The surface that the binder covered on its target, a (S)-ureidoglycine aminohydrolase cupin domain-containing protein from Pseudomonadota, was formed by strands, loops and a short stretch of helix. It offered a mixture of aromatic rings, aliphatic side chains, prolines and polar backbone groups. The binder was a helical minibinder of 69 residues.

Target sequence: MSLTIIDRSMTIARLHPWGSLSKLGAEILEGGDVQAYGDATHGAPADPINAGYFGTSKGTYRLVYPFSEQATILQGEVRITDESTGRSALFRAGDSWFVEKGTSTLWEVLSDSFTKHYLAFS

Starting binder sequence: QKKDFSPVERSAIAFYGIPFAQWVKKKIENGELESKDPEDLYKLMHEAFKGRFSEEQIAQMFENFLENL

Co-folded model of the target and the binder:
């Protein structure tokens, strides 16, 4: 049992690089070679419930969610569009969402980068 | 050779495989994993994800892991 503090000031400069977002299963639409970053905060990598930090550099990309996720933006500004409904919202630090597995989302990272903390459910 | 994966499958491969690769890298850096042989690393990944991912999906995770090593 443990308490893990989530750092609201987290930035991609403090996270491990994950490489090009195109190699991570997303479709990059704008922003060149958008880079992804992340570090786990709870759970083993193969656990059906896990948590971590994730962020990217500026860009526009499409991601189909492979798990359900609750997440909170920590730094930056993103617009996320649920492509199944057309619903779109702007998220800034402290804003949260829940997204169901299988949802196709369009991401627009409007700031130079963003970070989030997520809790993923397979 | 590469299987055409659905968008959901491609995302799953990335979003499960990359944190696992970071975990392995951390183990190597800490001296907690003695072998860096690709075959031994593949067995480790396979053991972690068998039963939840197909053999083809795990193979793709490993290819991605090697490209980012």

All structures and binding outcomes described here were predicted by computer, and none was measured in an experiment.

In the starting design, the binder's first helix made most of the contacts. Its F15 lay against target W18, F54, L63, P66 and F67, while A14, I18, P19 and Q22 met target L24, W18 or both. Binder V8 and S11 rested on target V64 and P66, respectively, and Y16 reached target F67 and S122. Farther along, binder W23 and F49 covered target P45 and A46, and the loop residue R52 hydrogen-bonded to target S122 and the backbone of A46. Each variant was made from, and compared with, the best design so far, called the template. Mutations always refer to the binder.

The first variant combined R10M with N68I, and predicted binding was essentially unchanged. In the first helix, R10 had only grazed target L24 and G25, whereas methionine settled against G25. Position 68, in the third helix, had no persistent contact with either side chain. The added hydrophobicity brought no net benefit, and the starting design remained the template.

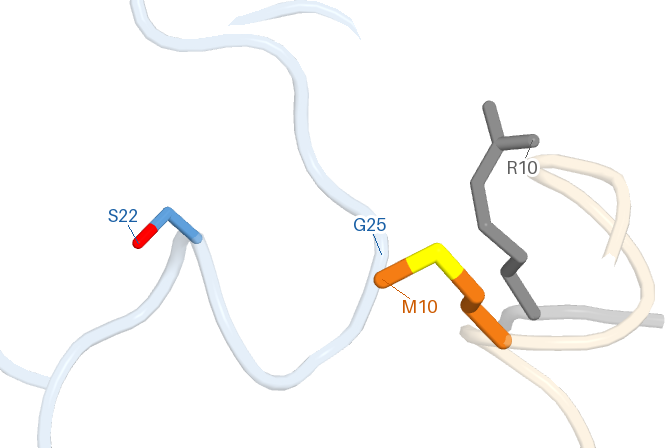
R10M is shown near target S22 and G25, with the old side chain in gray, the new one in orange and target residues in blue. Throughout, dashed lines are the polar contacts of just the one model drawn; only those that persist from model to model count as bonds in the text.

N64L, in the third helix, was predicted to improve binding. Neither asparagine nor leucine made steady contact with the target, so the contacts did not explain the gain. Leucine favors a helix more than asparagine does and may have steadied the binder's own fold. This variant became the template.

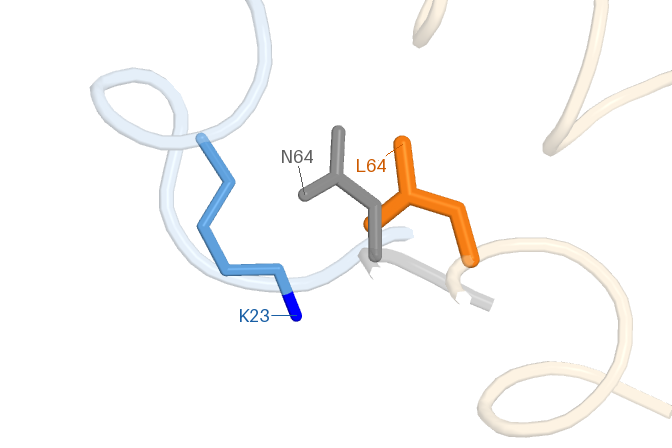
A close-up shows N64L with target K23.

F20Y left the design about level with the template by the score. The phenylalanine, in the first helix, had rested against target P45, and tyrosine touched that proline only lightly. Close packing there seemed dispensable, at least with an aromatic ring retained. The mutation was not kept.

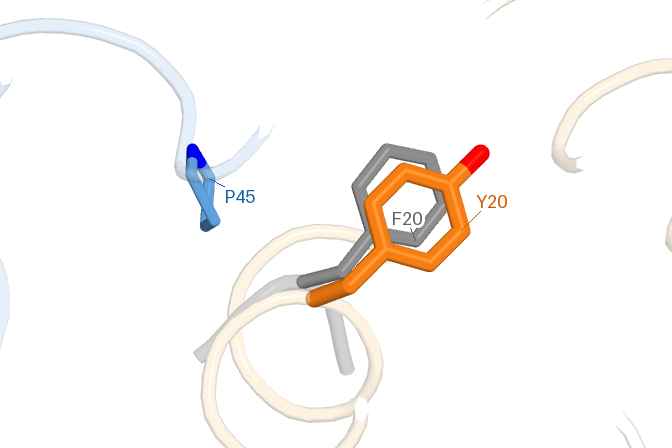
F20Y is drawn beside target P45.

Pairing S11G with Q22I made no appreciable difference to predicted binding. S11 had hydrogen-bonded to the backbone of target L24 and leaned on P66, while glycine merely brushed L24 and G25. Isoleucine at position 22 kept the glutamine's contact with target H16 and added W18. Elsewhere, binder K26 formed a salt bridge with target D39, and binder F20 shifted from target P45 to A46. Gains and losses may have cancelled, and the template stayed as it was.

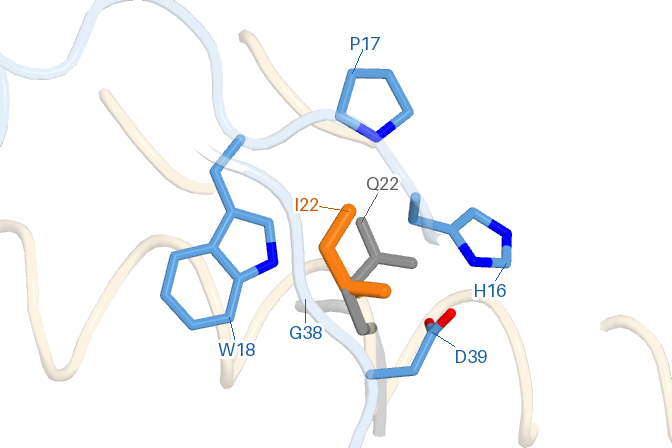
Q22I appears with target H16, P17, W18, G38 and D39.

The variant carrying F15L and I18Q was a far poorer predicted binder. It could not be placed on the target with confidence, so its contacts were unknown. In the template, F15 had packed against target W18, L24, F54, P66 and F67, and I18 against W18 and L24. Shrinking one side chain and making the other polar probably undermined this hydrophobic cluster, although the pair did not reveal each mutation's share.

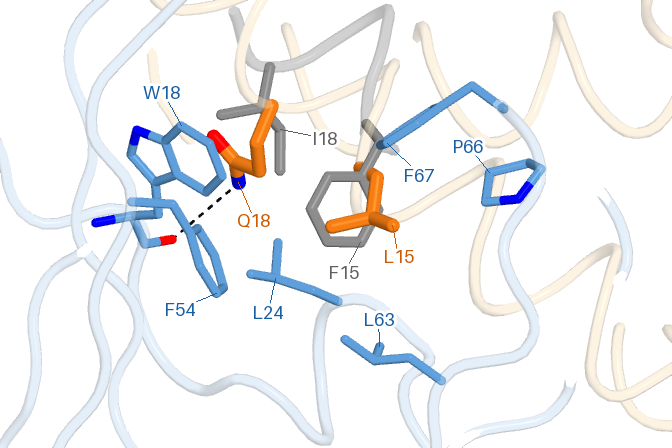
F15L and I18Q are shown among target W18, L24, F54, L63, P66 and F67.

With A14S, predicted binding was weaker. Like the alanine, serine sat against target L24, and it also gained a hydrogen bond to the backbone of target K23. A hydroxyl gives up favorable interactions with water when it enters an interface, and serine supports a helix less well than alanine. Those costs may have outweighed the new bond.

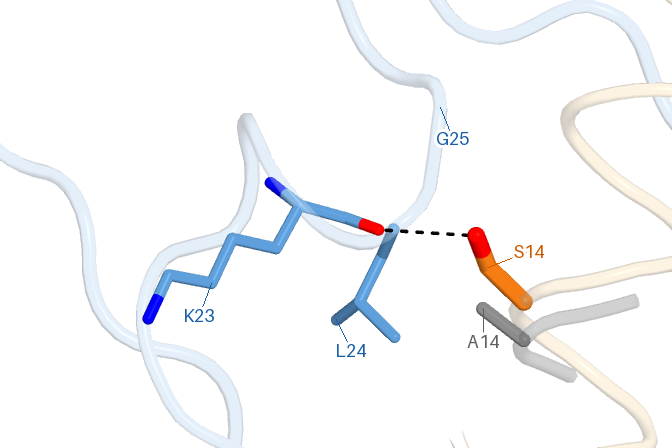
The view of A14S includes target K23, L24 and G25.

Q22T was neither superior nor inferior by the score. Threonine preserved the glutamine's packing against target H16, though binder F20 lost its contact with target P45. Together with the earlier isoleucine, this suggested that position 22 tolerated varied side chains. The template was retained.

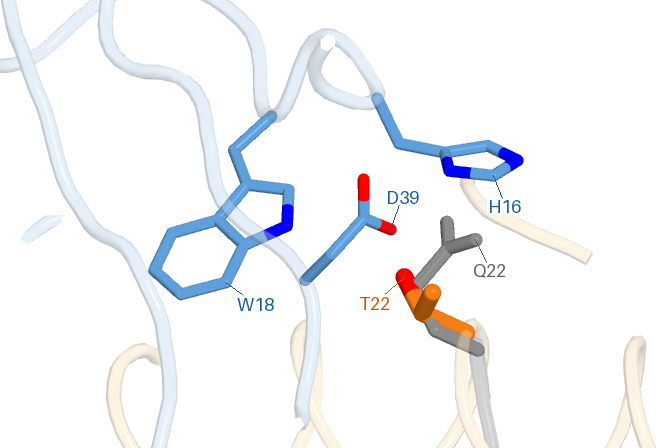
Q22T is pictured with target H16, W18 and D39.

I18T was predicted to impair binding. Isoleucine had spanned target W18 and L24, but threonine reached only W18. Both side chains branch close to the backbone, so the likely problem was threonine's shorter reach and greater polarity. That reading also fitted the earlier loss in the pair containing I18Q.

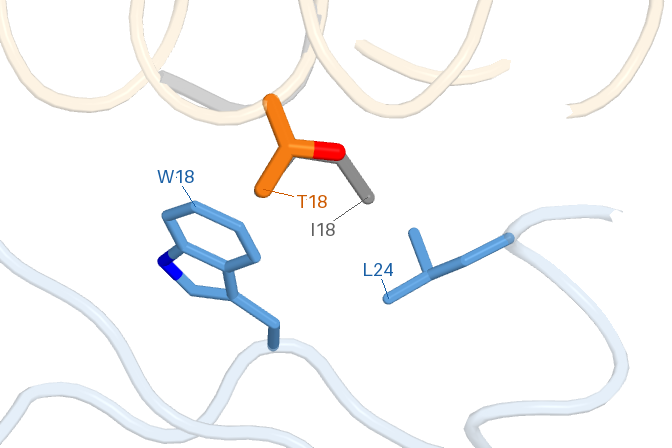
I18T is seen next to target W18 and L24.

F15W proved inferior to the template by the score. Tryptophan kept the phenylalanine's partners, added target L63 and hydrogen-bonded to the backbone of target L24. Around it, the interface rearranged. Binder S11 moved its hydrogen bond from the backbone of target L24 to that of V64, binder I18 reached target K23, and binder K26 paired with target D39. Meanwhile, binder F20 and Q22 lost target P45 and H16, respectively. The larger ring may have fitted only by displacing the helix, a reminder that extra contacts need not mean a better fit.

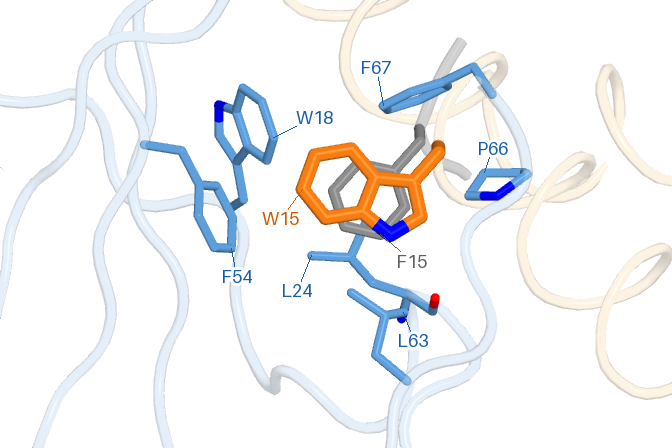
F15W is shown surrounded by target W18, L24, F54, L63, P66 and F67.

Predicted binding was much weaker when F20I and R52L were introduced together. No reliable bound arrangement emerged. In the template, F20 had covered target P45, and R52 had hydrogen-bonded to target S122 and the backbone of A46. Both mutations placed branched aliphatic side chains near this part of the target, but the result could not be assigned to either one.

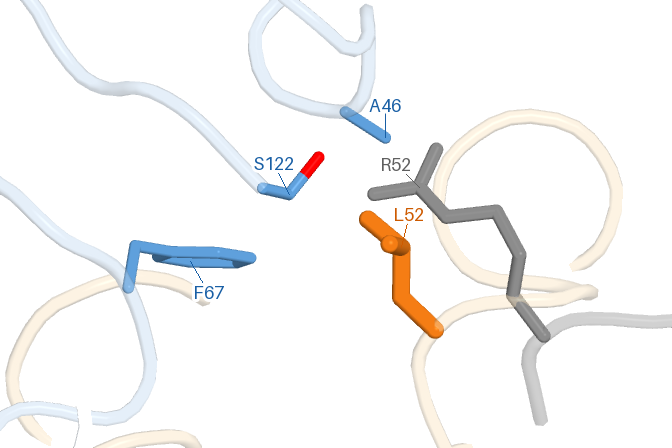
R52L is drawn with target A46, F67 and S122.

K26Y gave a poorer predicted binder. The lysine, in the first helix, had made only glancing contact with target A40, and tyrosine found no lasting partner. So small a change in contacts did not account for the decline. Losing a positive charge near target D39 was one possible cost.

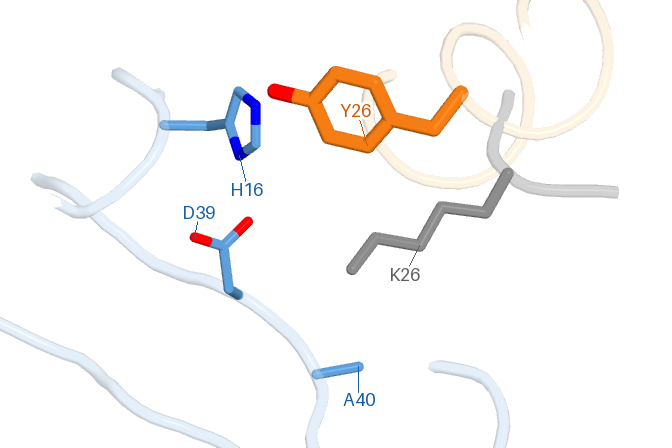
A close-up of K26Y includes target H16, D39 and A40.

S11L combined with K26F performed about as well as the template by the score. Leucine at position 11 exchanged the serine's contact with target P66 for packing against G25, L63 and V64, and its backbone hydrogen-bonded to that of target L24. Phenylalanine at position 26 made no steady contact. Binder R10 gained target G25, binder Q22 traded packing on target H16 for a hydrogen bond to the backbone of G38, and binder F15 lost target L24. The leucine's packing might have offset a cost of removing the lysine, but neither mutation was tested alone, and neither was kept.

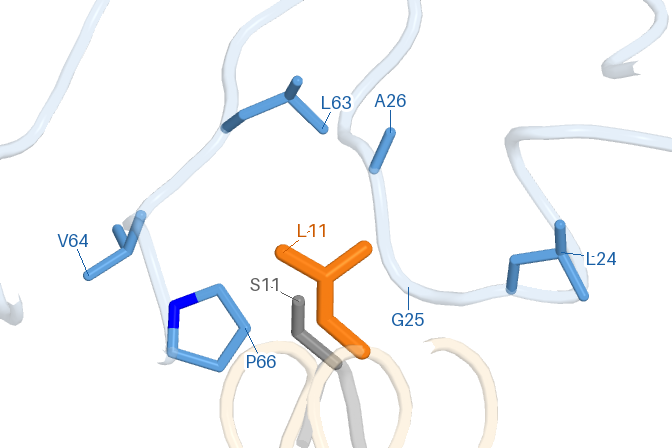
S11L appears alongside target L24, G25, A26, L63, V64 and P66.

The combination of R10G and N68M weakened predicted binding. In this template, R10 had lightly touched target L24 and G25, and N68 had grazed target W18; neither replacement held a contact. Binder S11 also lost its hydrogen bond to target L24, and binder F20 lost target P45. Since the earlier R10M and N68I pair had been tolerated, glycine loosening the first helix was a plausible cause, though an effect of N68M could not be excluded.

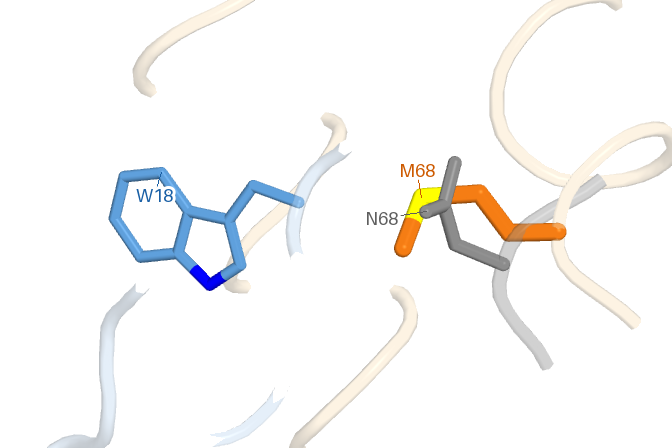
N68M is shown with target W18.

R52M had little effect on predicted binding. Methionine gave up the arginine's hydrogen bonds to target A46 and S122 and only skimmed those residues. The bonds therefore appeared dispensable, and their loss alone was unlikely to explain the large decline with F20I and R52L. That decline may instead have come from the isoleucine, the leucine's shape or both. The template kept its arginine.

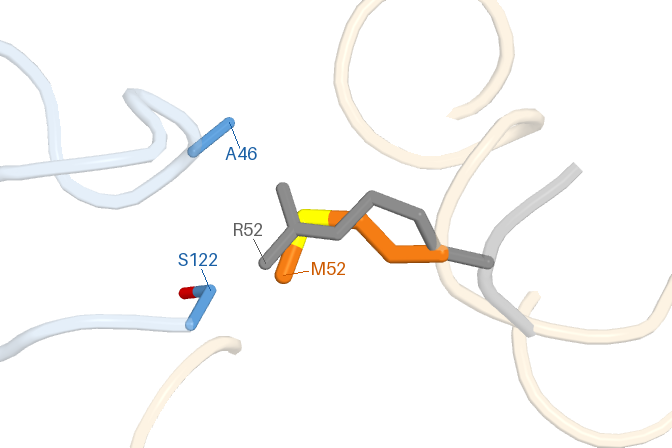
R52M is pictured near target A46 and S122.

F15W together with A48F was predicted to impair binding severely. This variant had no dependable placement on the target. In the template, F15 had filled the hydrophobic site beside target W18 and F67, while A48, in the second helix, had just brushed target A46. F15W alone had done less harm, so the bulky ring at position 48 probably added to the damage, perhaps by crowding the target loop.

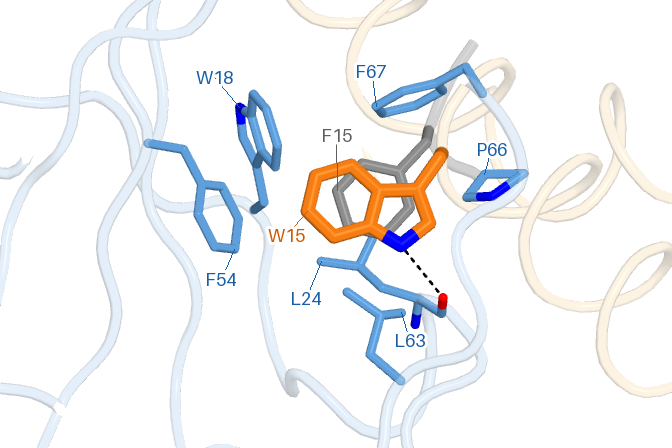
F15W is drawn against target W18, L24, F54, L63, P66 and F67.

The variant with P19A and F20Y was a far better predicted binder. Alanine retained the proline's contacts with target W18 and P45, while tyrosine again touched P45 more lightly than phenylalanine had. Binder V8 gained target K101, binder I18 gained target K23, and binder S11 switched its hydrogen bond from the backbone of target L24 to that of V64. Binder F15 lost target L24 and F54. Because F20Y alone had been neutral on the same template, the gain pointed to P19A, by itself or in concert with the tyrosine. Proline lacks the backbone hydrogen needed for regular helical bonding, so alanine may have let the first helix straighten and seat better. Both mutations were kept.

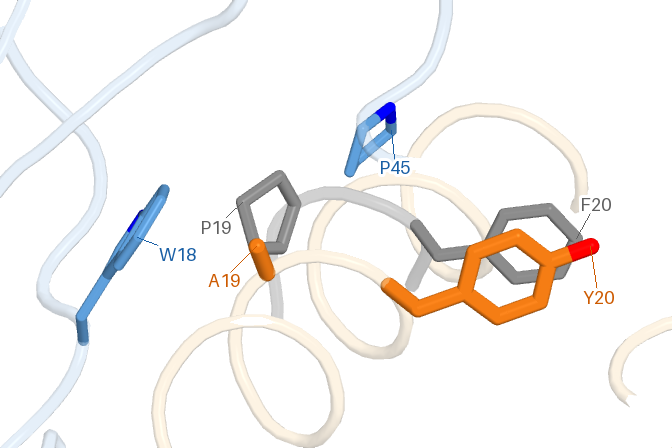
P19A and F20Y are shown with target W18 and P45.

The best design overall carried P19A, F20Y and N64L. It was far superior to the starting design by the score, and its interface was predicted with confidence.

Final binder sequence: QKKDFSPVERSAIAFYGIAYAQWVKKKIENGELESKDPEDLYKLMHEAFKGRFSEEQIAQMFELFLENL

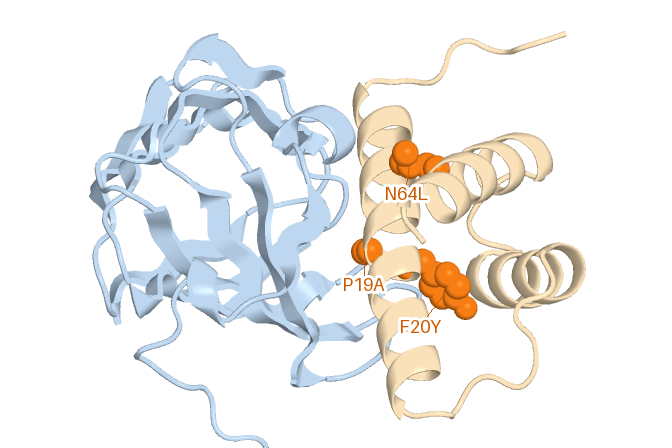
The whole final complex is shown with the target in pale blue, the binder in pale orange and the side chains that differ from the start as orange spheres.

For this target, the predictions favored a helix laying well-fitted hydrophobic side chains across target W18, L24 and F67. That meant phenylalanine at binder position 15, a nonpolar side chain such as isoleucine at 18, and alanine at 14. Alanine at 19, paired with tyrosine at 20, was preferred to the original proline and phenylalanine, and leucine was favored at 64 despite making no steady contact. In the final model, binder P7, V8 and S11 met target V64, K101 and G102 at one end of the site, while binder Y16, W23 and F49 covered target A44 to A46 at the other. Of these, only position 11 was varied. Positions 11 and 22 appeared tolerant, and methionine could stand in for arginine at 52.

The predictions disfavored polar replacements at binder positions 14 and 18, tryptophan at 15 and tyrosine at 26. Leucine at 15 or 52, isoleucine at 20, phenylalanine at 48, glycine at 10 and methionine at 68 also called for caution, although each was seen only in a pair. Overall, side-chain fit and helix-friendly residues seemed to serve predicted binding better than added bulk or extra hydrogen bonds.